# Reading the interface between a minibinder and RsfS

The starting design was a helical minibinder of 69 residues, set against the ribosomal silencing factor RsfS from Petrotogaceae. All structures and outcomes here were computed, so each verdict reflects a prediction and not an experiment.

Target sequence: MLKSEVFESVKEIVELLDEKEGMDISVIDMENSEIMVDYFIIVSGNSDTHMAALRDEVVRYLKDENIPILSYDKSSGYDWMIVDAGTFIVHIFSQEGRSFYDLESLWGEQKKIENII

Starting design: SKMTDEEMAAALLEVMDKRIPKYERRAARGHLSEEKYAELQEIAAEIRENEGDVAVLNQVFLALLRIPG

Predicted complex (target, then binder):
């Protein structure tokens, strides 16, 4: 899958997360990192139920688009859940979990994609 | 500023140290199979053996994320 095609899928996922009221959506370009994916998509949910709904919307999108799902967190009630499409990973945090894990600090502001929405 | 390899390794270890105990909670709730829990233990051992090797830690970090609950 071309990187430009991956980025189109990333943009569509950002739109669906925004439509489902996902908070503080960030996209990190993982190019030139030691981690072998193209993008991280990071979003916060306001409750366990909201986080599960965001996960379900992403999983539905991937199935509808015939994009392979390598793994995803099927259970709810956790402060950090992921959906891994291989070329990108969606990270769904509670607000408290996002601050606690501080995942975004690993790659700095220069790797964030501006104006994604 | 850009992280050195040593700084990146320390930051990755900190994130992984925070995530690994949450898998214990998943296991206690029946949300992690015995096979995946054994995989977690192998990952934890690999982290301890390679604490200074940022390339290994990046690979292990991705493997850790891919343990579904």

Target residues are labelled as such below, and all others belong to the binder. Along helix 1, M8 and L12 rested on target L106, V15 and R19 on target W80, and K18 on target F100 and Y101. K22 and R26 formed salt bridges with target D79 and D73, respectively. On helix 3, N58 lay against target E34 and I35, while F61, L62 and L65 together covered target I35, V37, W80 and L103. R66 paired with target D84.

## 1. M8->W and L12->Y

Relative to the starting design, M8->W with L12->Y made a far poorer predicted binder. Both original side chains had touched target L106, and with the aromatic replacements the binder could not be placed reliably. The rings may have been too bulky, though neither was tried alone.

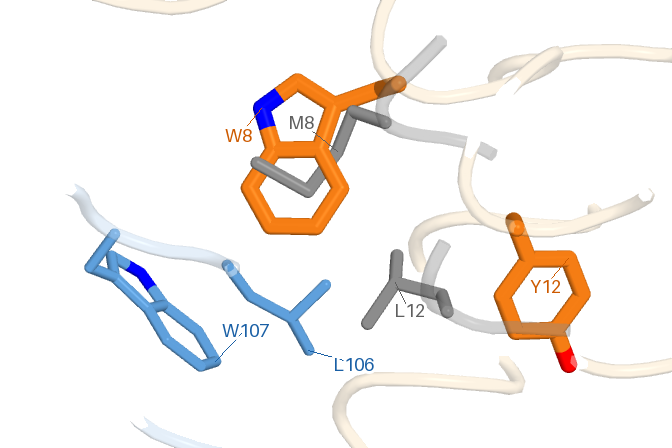
M8->W and L12->Y near target L106 and W107, with old side chains gray, new ones orange and target residues blue. The close-ups each come from a single predicted structure, whose polar contacts are dashed; the text follows the consensus of the predictions, so the two can differ.

## 2. N58->G

N58->G was predicted to enhance affinity over the starting design. Asparagine had leaned on target E34 and I35, which glycine hardly reached. Elsewhere, M8 gained contact with target E34 and A11 with target L106. R19 formed a salt bridge to target D73, while K22 and R26 lost theirs. Removing the side chain may have let the helices settle differently. This variant became the working design, the best so far and the base for further mutations.

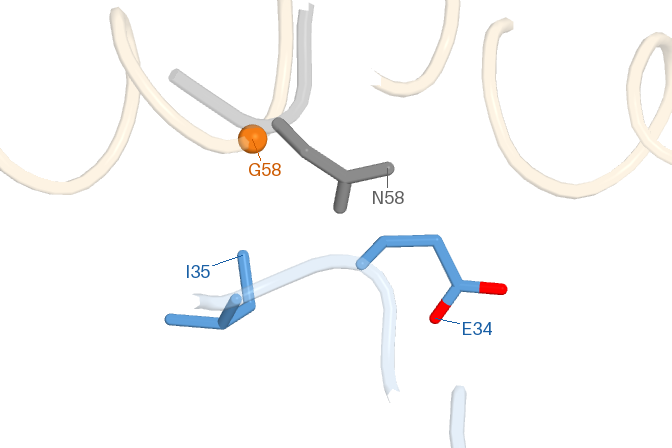
N58->G beside target E34 and I35.

## 3. M8->V

M8->V brought a decline in predicted affinity from the working design. Methionine had spanned target E34 and L106, whereas valine reached only the former, and V15 also lost target L106. A long, flexible side chain seemed to suit this gap better than a short, branched one.

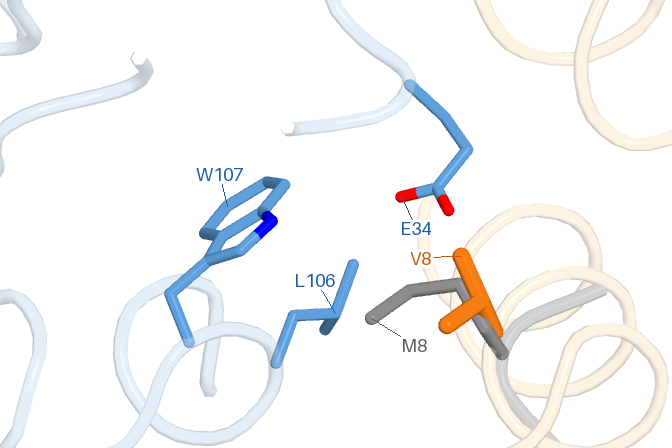
M8->V with target E34, L106 and W107.

## 4. L65->K

For L65->K, the computed verdict was a severely impaired binder. Leucine had sat against target W80, and the lysine variant had no dependable bound arrangement. A likely cause was the cost of burying a charge against a largely nonpolar surface.

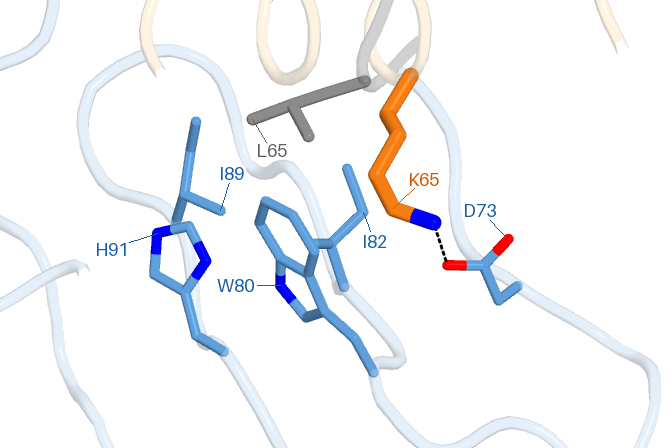
L65->K among target D73, W80, I82, I89 and H91.

## 5. L65->E and R66->W

L65->E with R66->W was expected to leave the binder holding the target much less tightly. L65 had contacted target W80, while R66 had a backbone hydrogen bond to target S71 and a salt bridge to target D84. No trustworthy placement emerged afterward. Either the new charge at 65 or the lost charge at 66 could have contributed.

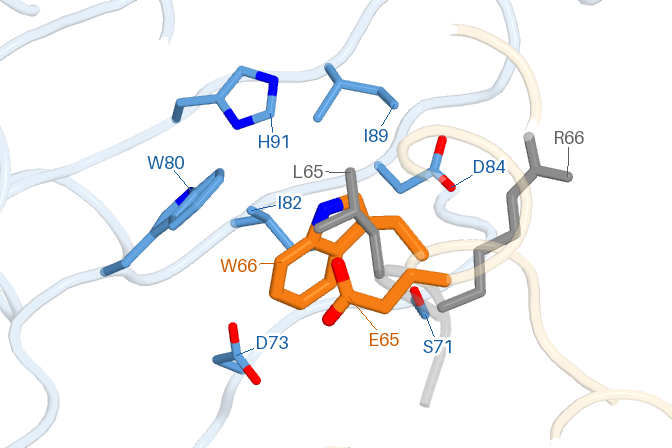
L65->E and R66->W with target S71, W80, I82 and D84.

## 6. A11->Y and G69->N

Judged against the working design, the modelled hold of A11->Y with G69->N was far looser. A11 had nestled against target L106, and the G69 backbone had hydrogen-bonded to target D73. The variant's position on the target was uncertain. Crowding by tyrosine was plausible, but the two effects were not separated.

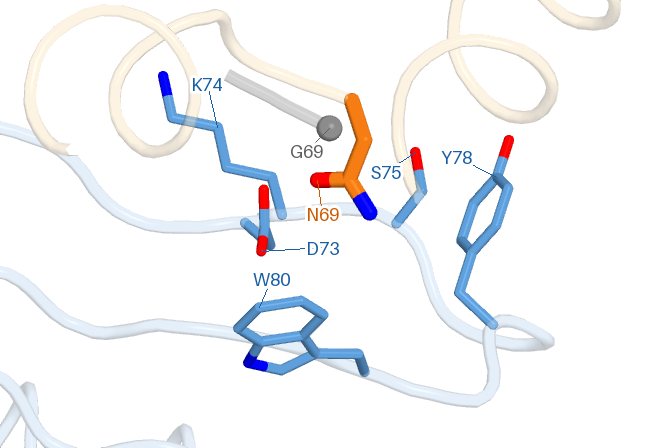
G69->N near target D73, K74, S75, Y78 and W80.

## 7. G58->A

Relative to the working design, G58->A made a poorer predicted binder. The added methyl group restored packing with target E34 and I35, but M8 lost target E34, and K22 and R26 each lost a hydrogen bond. Since glycine outperformed both alanine and asparagine, a side chain here may have obstructed a better overall fit.

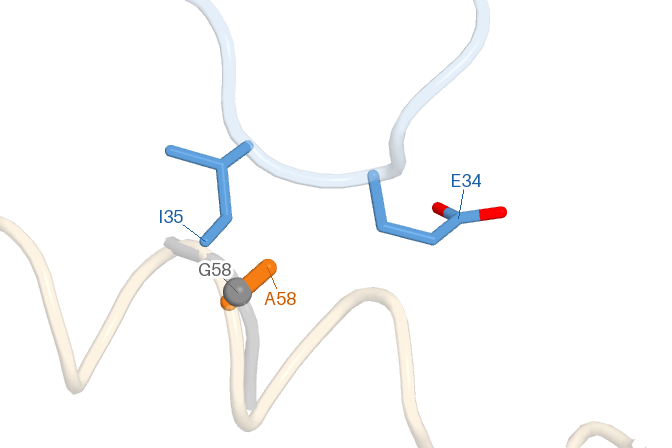
G58->A beside target E34 and I35.

## 8. G69->Q

G69->Q was predicted to enhance affinity over the working design. Glutamine kept the backbone hydrogen bond to target D73 and added another bond to that residue, plus one to the backbone of target W80. It also lay against target D73 and Y78, while K22 switched its salt bridge from target D73 to target D79. A long, neutral amide apparently suited this polar edge, and the mutation was carried forward.

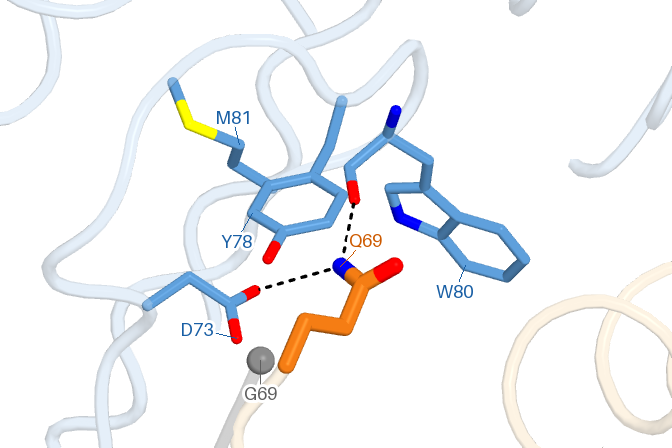
G69->Q with target D73, Y78, W80 and M81.

## 9. M3->G and L65->S

M3->G with L65->S produced a steep decline in predicted affinity. Position 3 gave up its contact with target L106. Where leucine had met target W80, serine only grazed target I82 and I89. Both mutations removed nonpolar surface, so either could have been responsible.

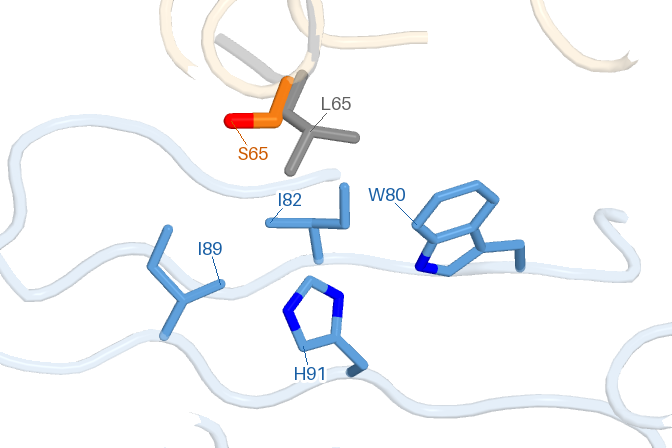
L65->S among target W80, I82, I89 and H91.

## 10. A11->I and P68->I

The computed verdict on A11->I with P68->I was a greatly impaired binder. I11 still met target L106, and I68 pressed against target S71, Y72, D73 and I82, where proline had only skimmed the first three. However, M8 and V15 lost target L106, and Q69 lost its backbone bond to target D73. Added local packing may have displaced more useful contacts.

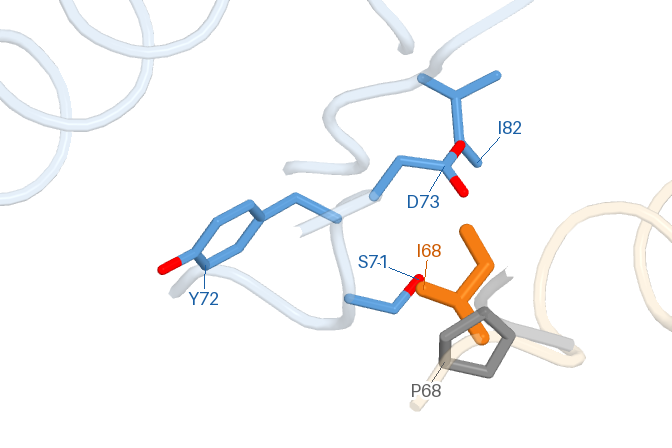
P68->I with target S71, Y72, D73 and I82.

## 11. K22->R

K22->R was expected to leave binding about as tight as before. Arginine preserved the salt bridge with target D79 and added a hydrogen bond to target Y101. The extra bond brought no evident benefit, and the working design kept lysine.

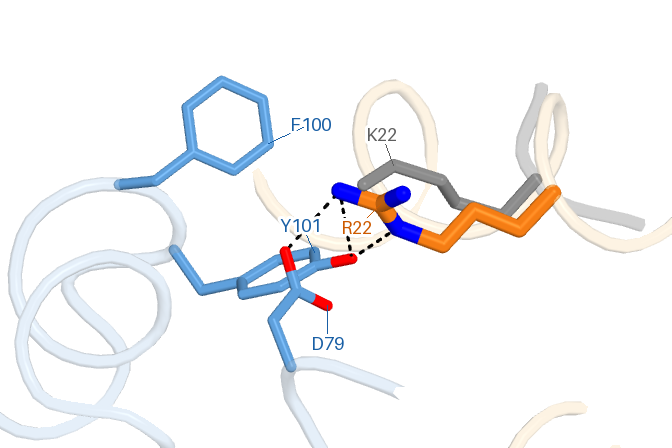
K22->R near target D79, F100 and Y101.

## 12. F61->S

Against the working design, the predicted grip of F61->S was much looser. Phenylalanine had bridged target I35, W80 and L103, and with serine no convincing complex was found. A small polar group presumably could not fill this hydrophobic patch.

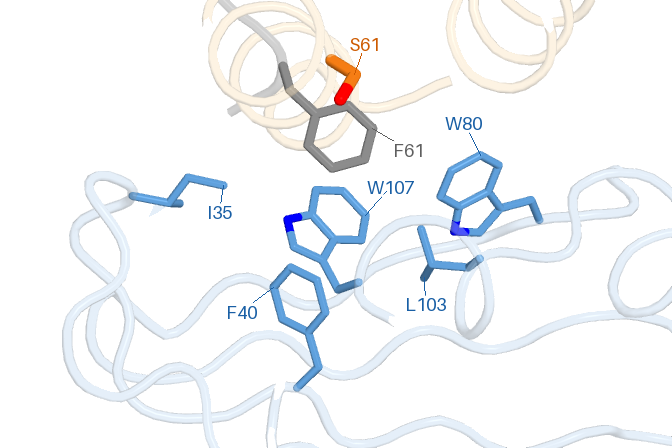
F61->S among target I35, F40, W80, L103 and W107.

## 13. R19->L and K22->E

Relative to the working design, R19->L with K22->E made a better predicted binder. Leucine retained arginine's contact with target W80 and added target Y101. Glutamate gave up the salt bridge to target D79 and only brushed target Y78 and Y101.

Nearby, R26 gained a salt bridge to target D73 and a hydrogen bond to the backbone of target W80, while H31 replaced it in bonding to target Y78. Q69 lost both hydrogen bonds to target D73. Leucine may have suited the aromatic surface, but neither mutation was isolated. Both were carried forward.

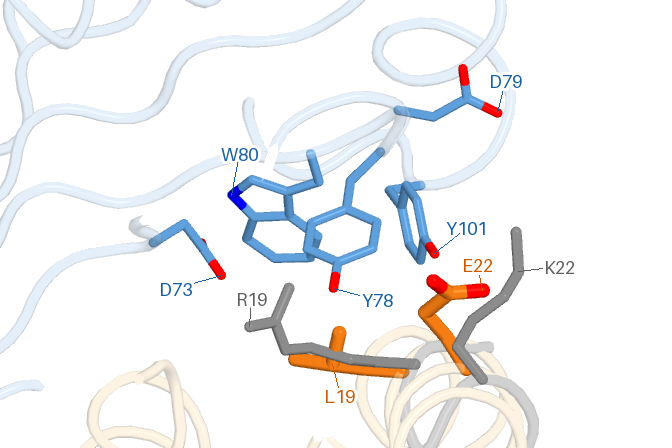
R19->L and K22->E with target D73, Y78, D79, W80 and Y101.

## 14. L12->I and G58->A

L12->I with G58->A was predicted to reduce affinity sharply from the new working design. A58 sat against target E34 and I35 more fully than glycine had, but position 12, M3 and M8 all lost target L106. M8 also lost target E34, as it had with G58->A alone. The start of helix 1 appeared to have loosened from the target.

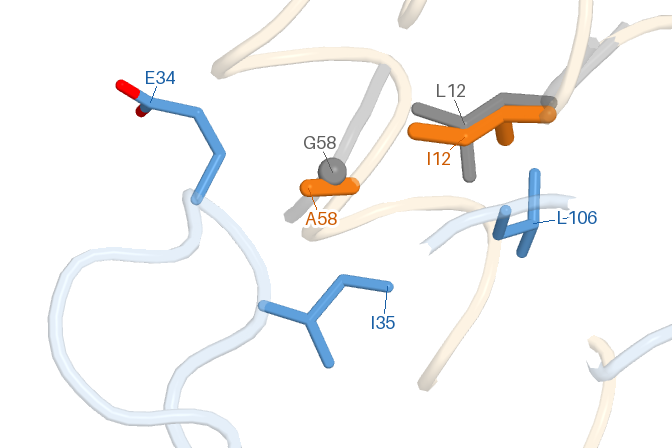
L12->I and G58->A with target E34, I35 and L106.

## 15. A11->L

A11->L caused a large decline in computed affinity. Leucine touched target L106, as alanine had, but L65 lost target I82 and H91. Q69 traded its backbone bond with target K74 for contacts with target S71 and Y72. Extra bulk at 11 may have shifted the whole binder, consistent with the paired variants that carried tyrosine or isoleucine there.

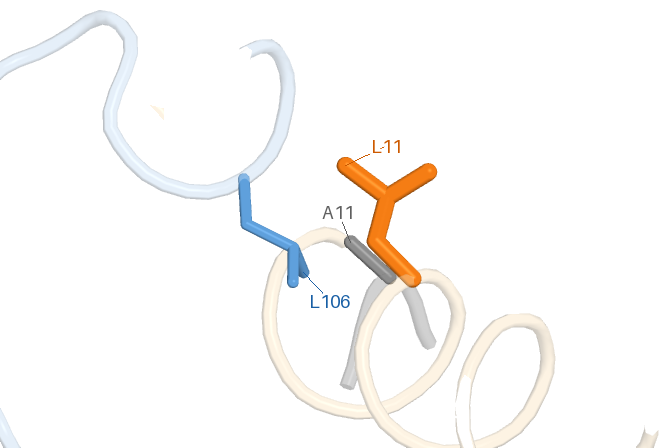
A11->L beside target L106.

## 16. L12->I

Judged against the working design, the modelled hold of L12->I alone was far looser. Leucine had rested on target L106, which isoleucine scarcely reached. The two are isomers, so shape was the likely cause: isoleucine branches closer to the backbone. This mutation did not need G58->A to produce a large loss.

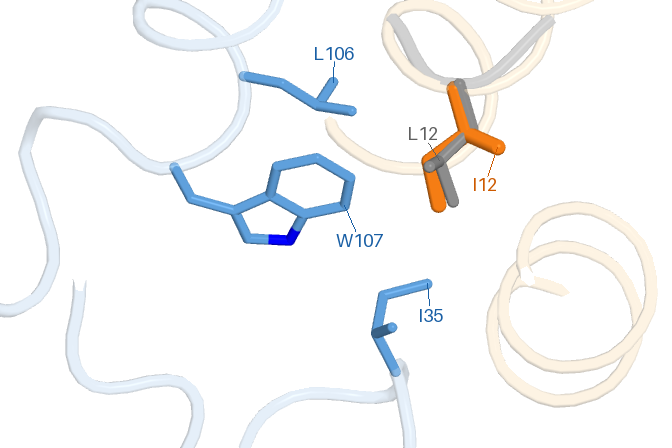
L12->I with target I35, L106 and W107.

## The final design and what the target favored

The best design was variant 13, which carried R19->L, K22->E, N58->G and G69->Q. It was predicted to bind far better than the start, with a confidently modelled interface.

Final sequence: SKMTDEEMAAALLEVMDKLIPEYERRAARGHLSEEKYAELQEIAAEIRENEGDVAVLGQVFLALLRIPQ

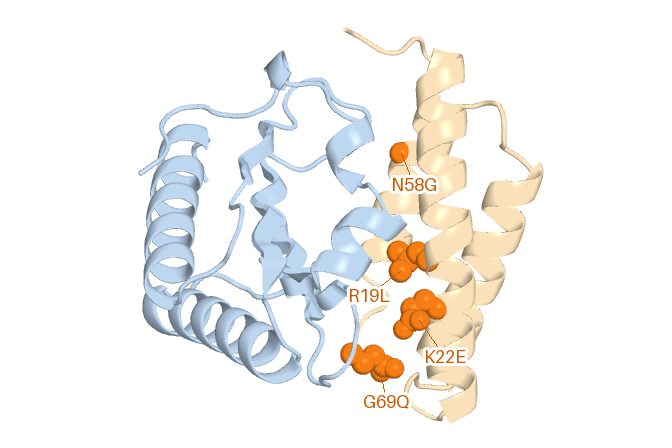
The final complex, with the target pale blue, the binder pale orange and side chains that differ from the start as orange spheres.

The predictions favored a closely fitted hydrophobic center. Around target L106, that meant a long methionine at 8, a small alanine at 11 and leucine at 12. V15 and L19 covered target W80, while aromatic F61 and aliphatic L65 anchored helix 3 across target I35, L103, W80 and I82. Glycine did best at 58.

At the polar rim, R26 and R66 supplied positive partners for target D73 and D84, K18 bonded to the backbone of target F100, and glutamine was favored over glycine at 69. A positive charge at 22 was dispensable, at least alongside L19.

The predictions argued against added bulk at 11 or 58, branching near the backbone at 8 or 12, and polar or charged replacements at 61 or 65. They also gave little reason to add a local contact at the expense of the packing around target L106.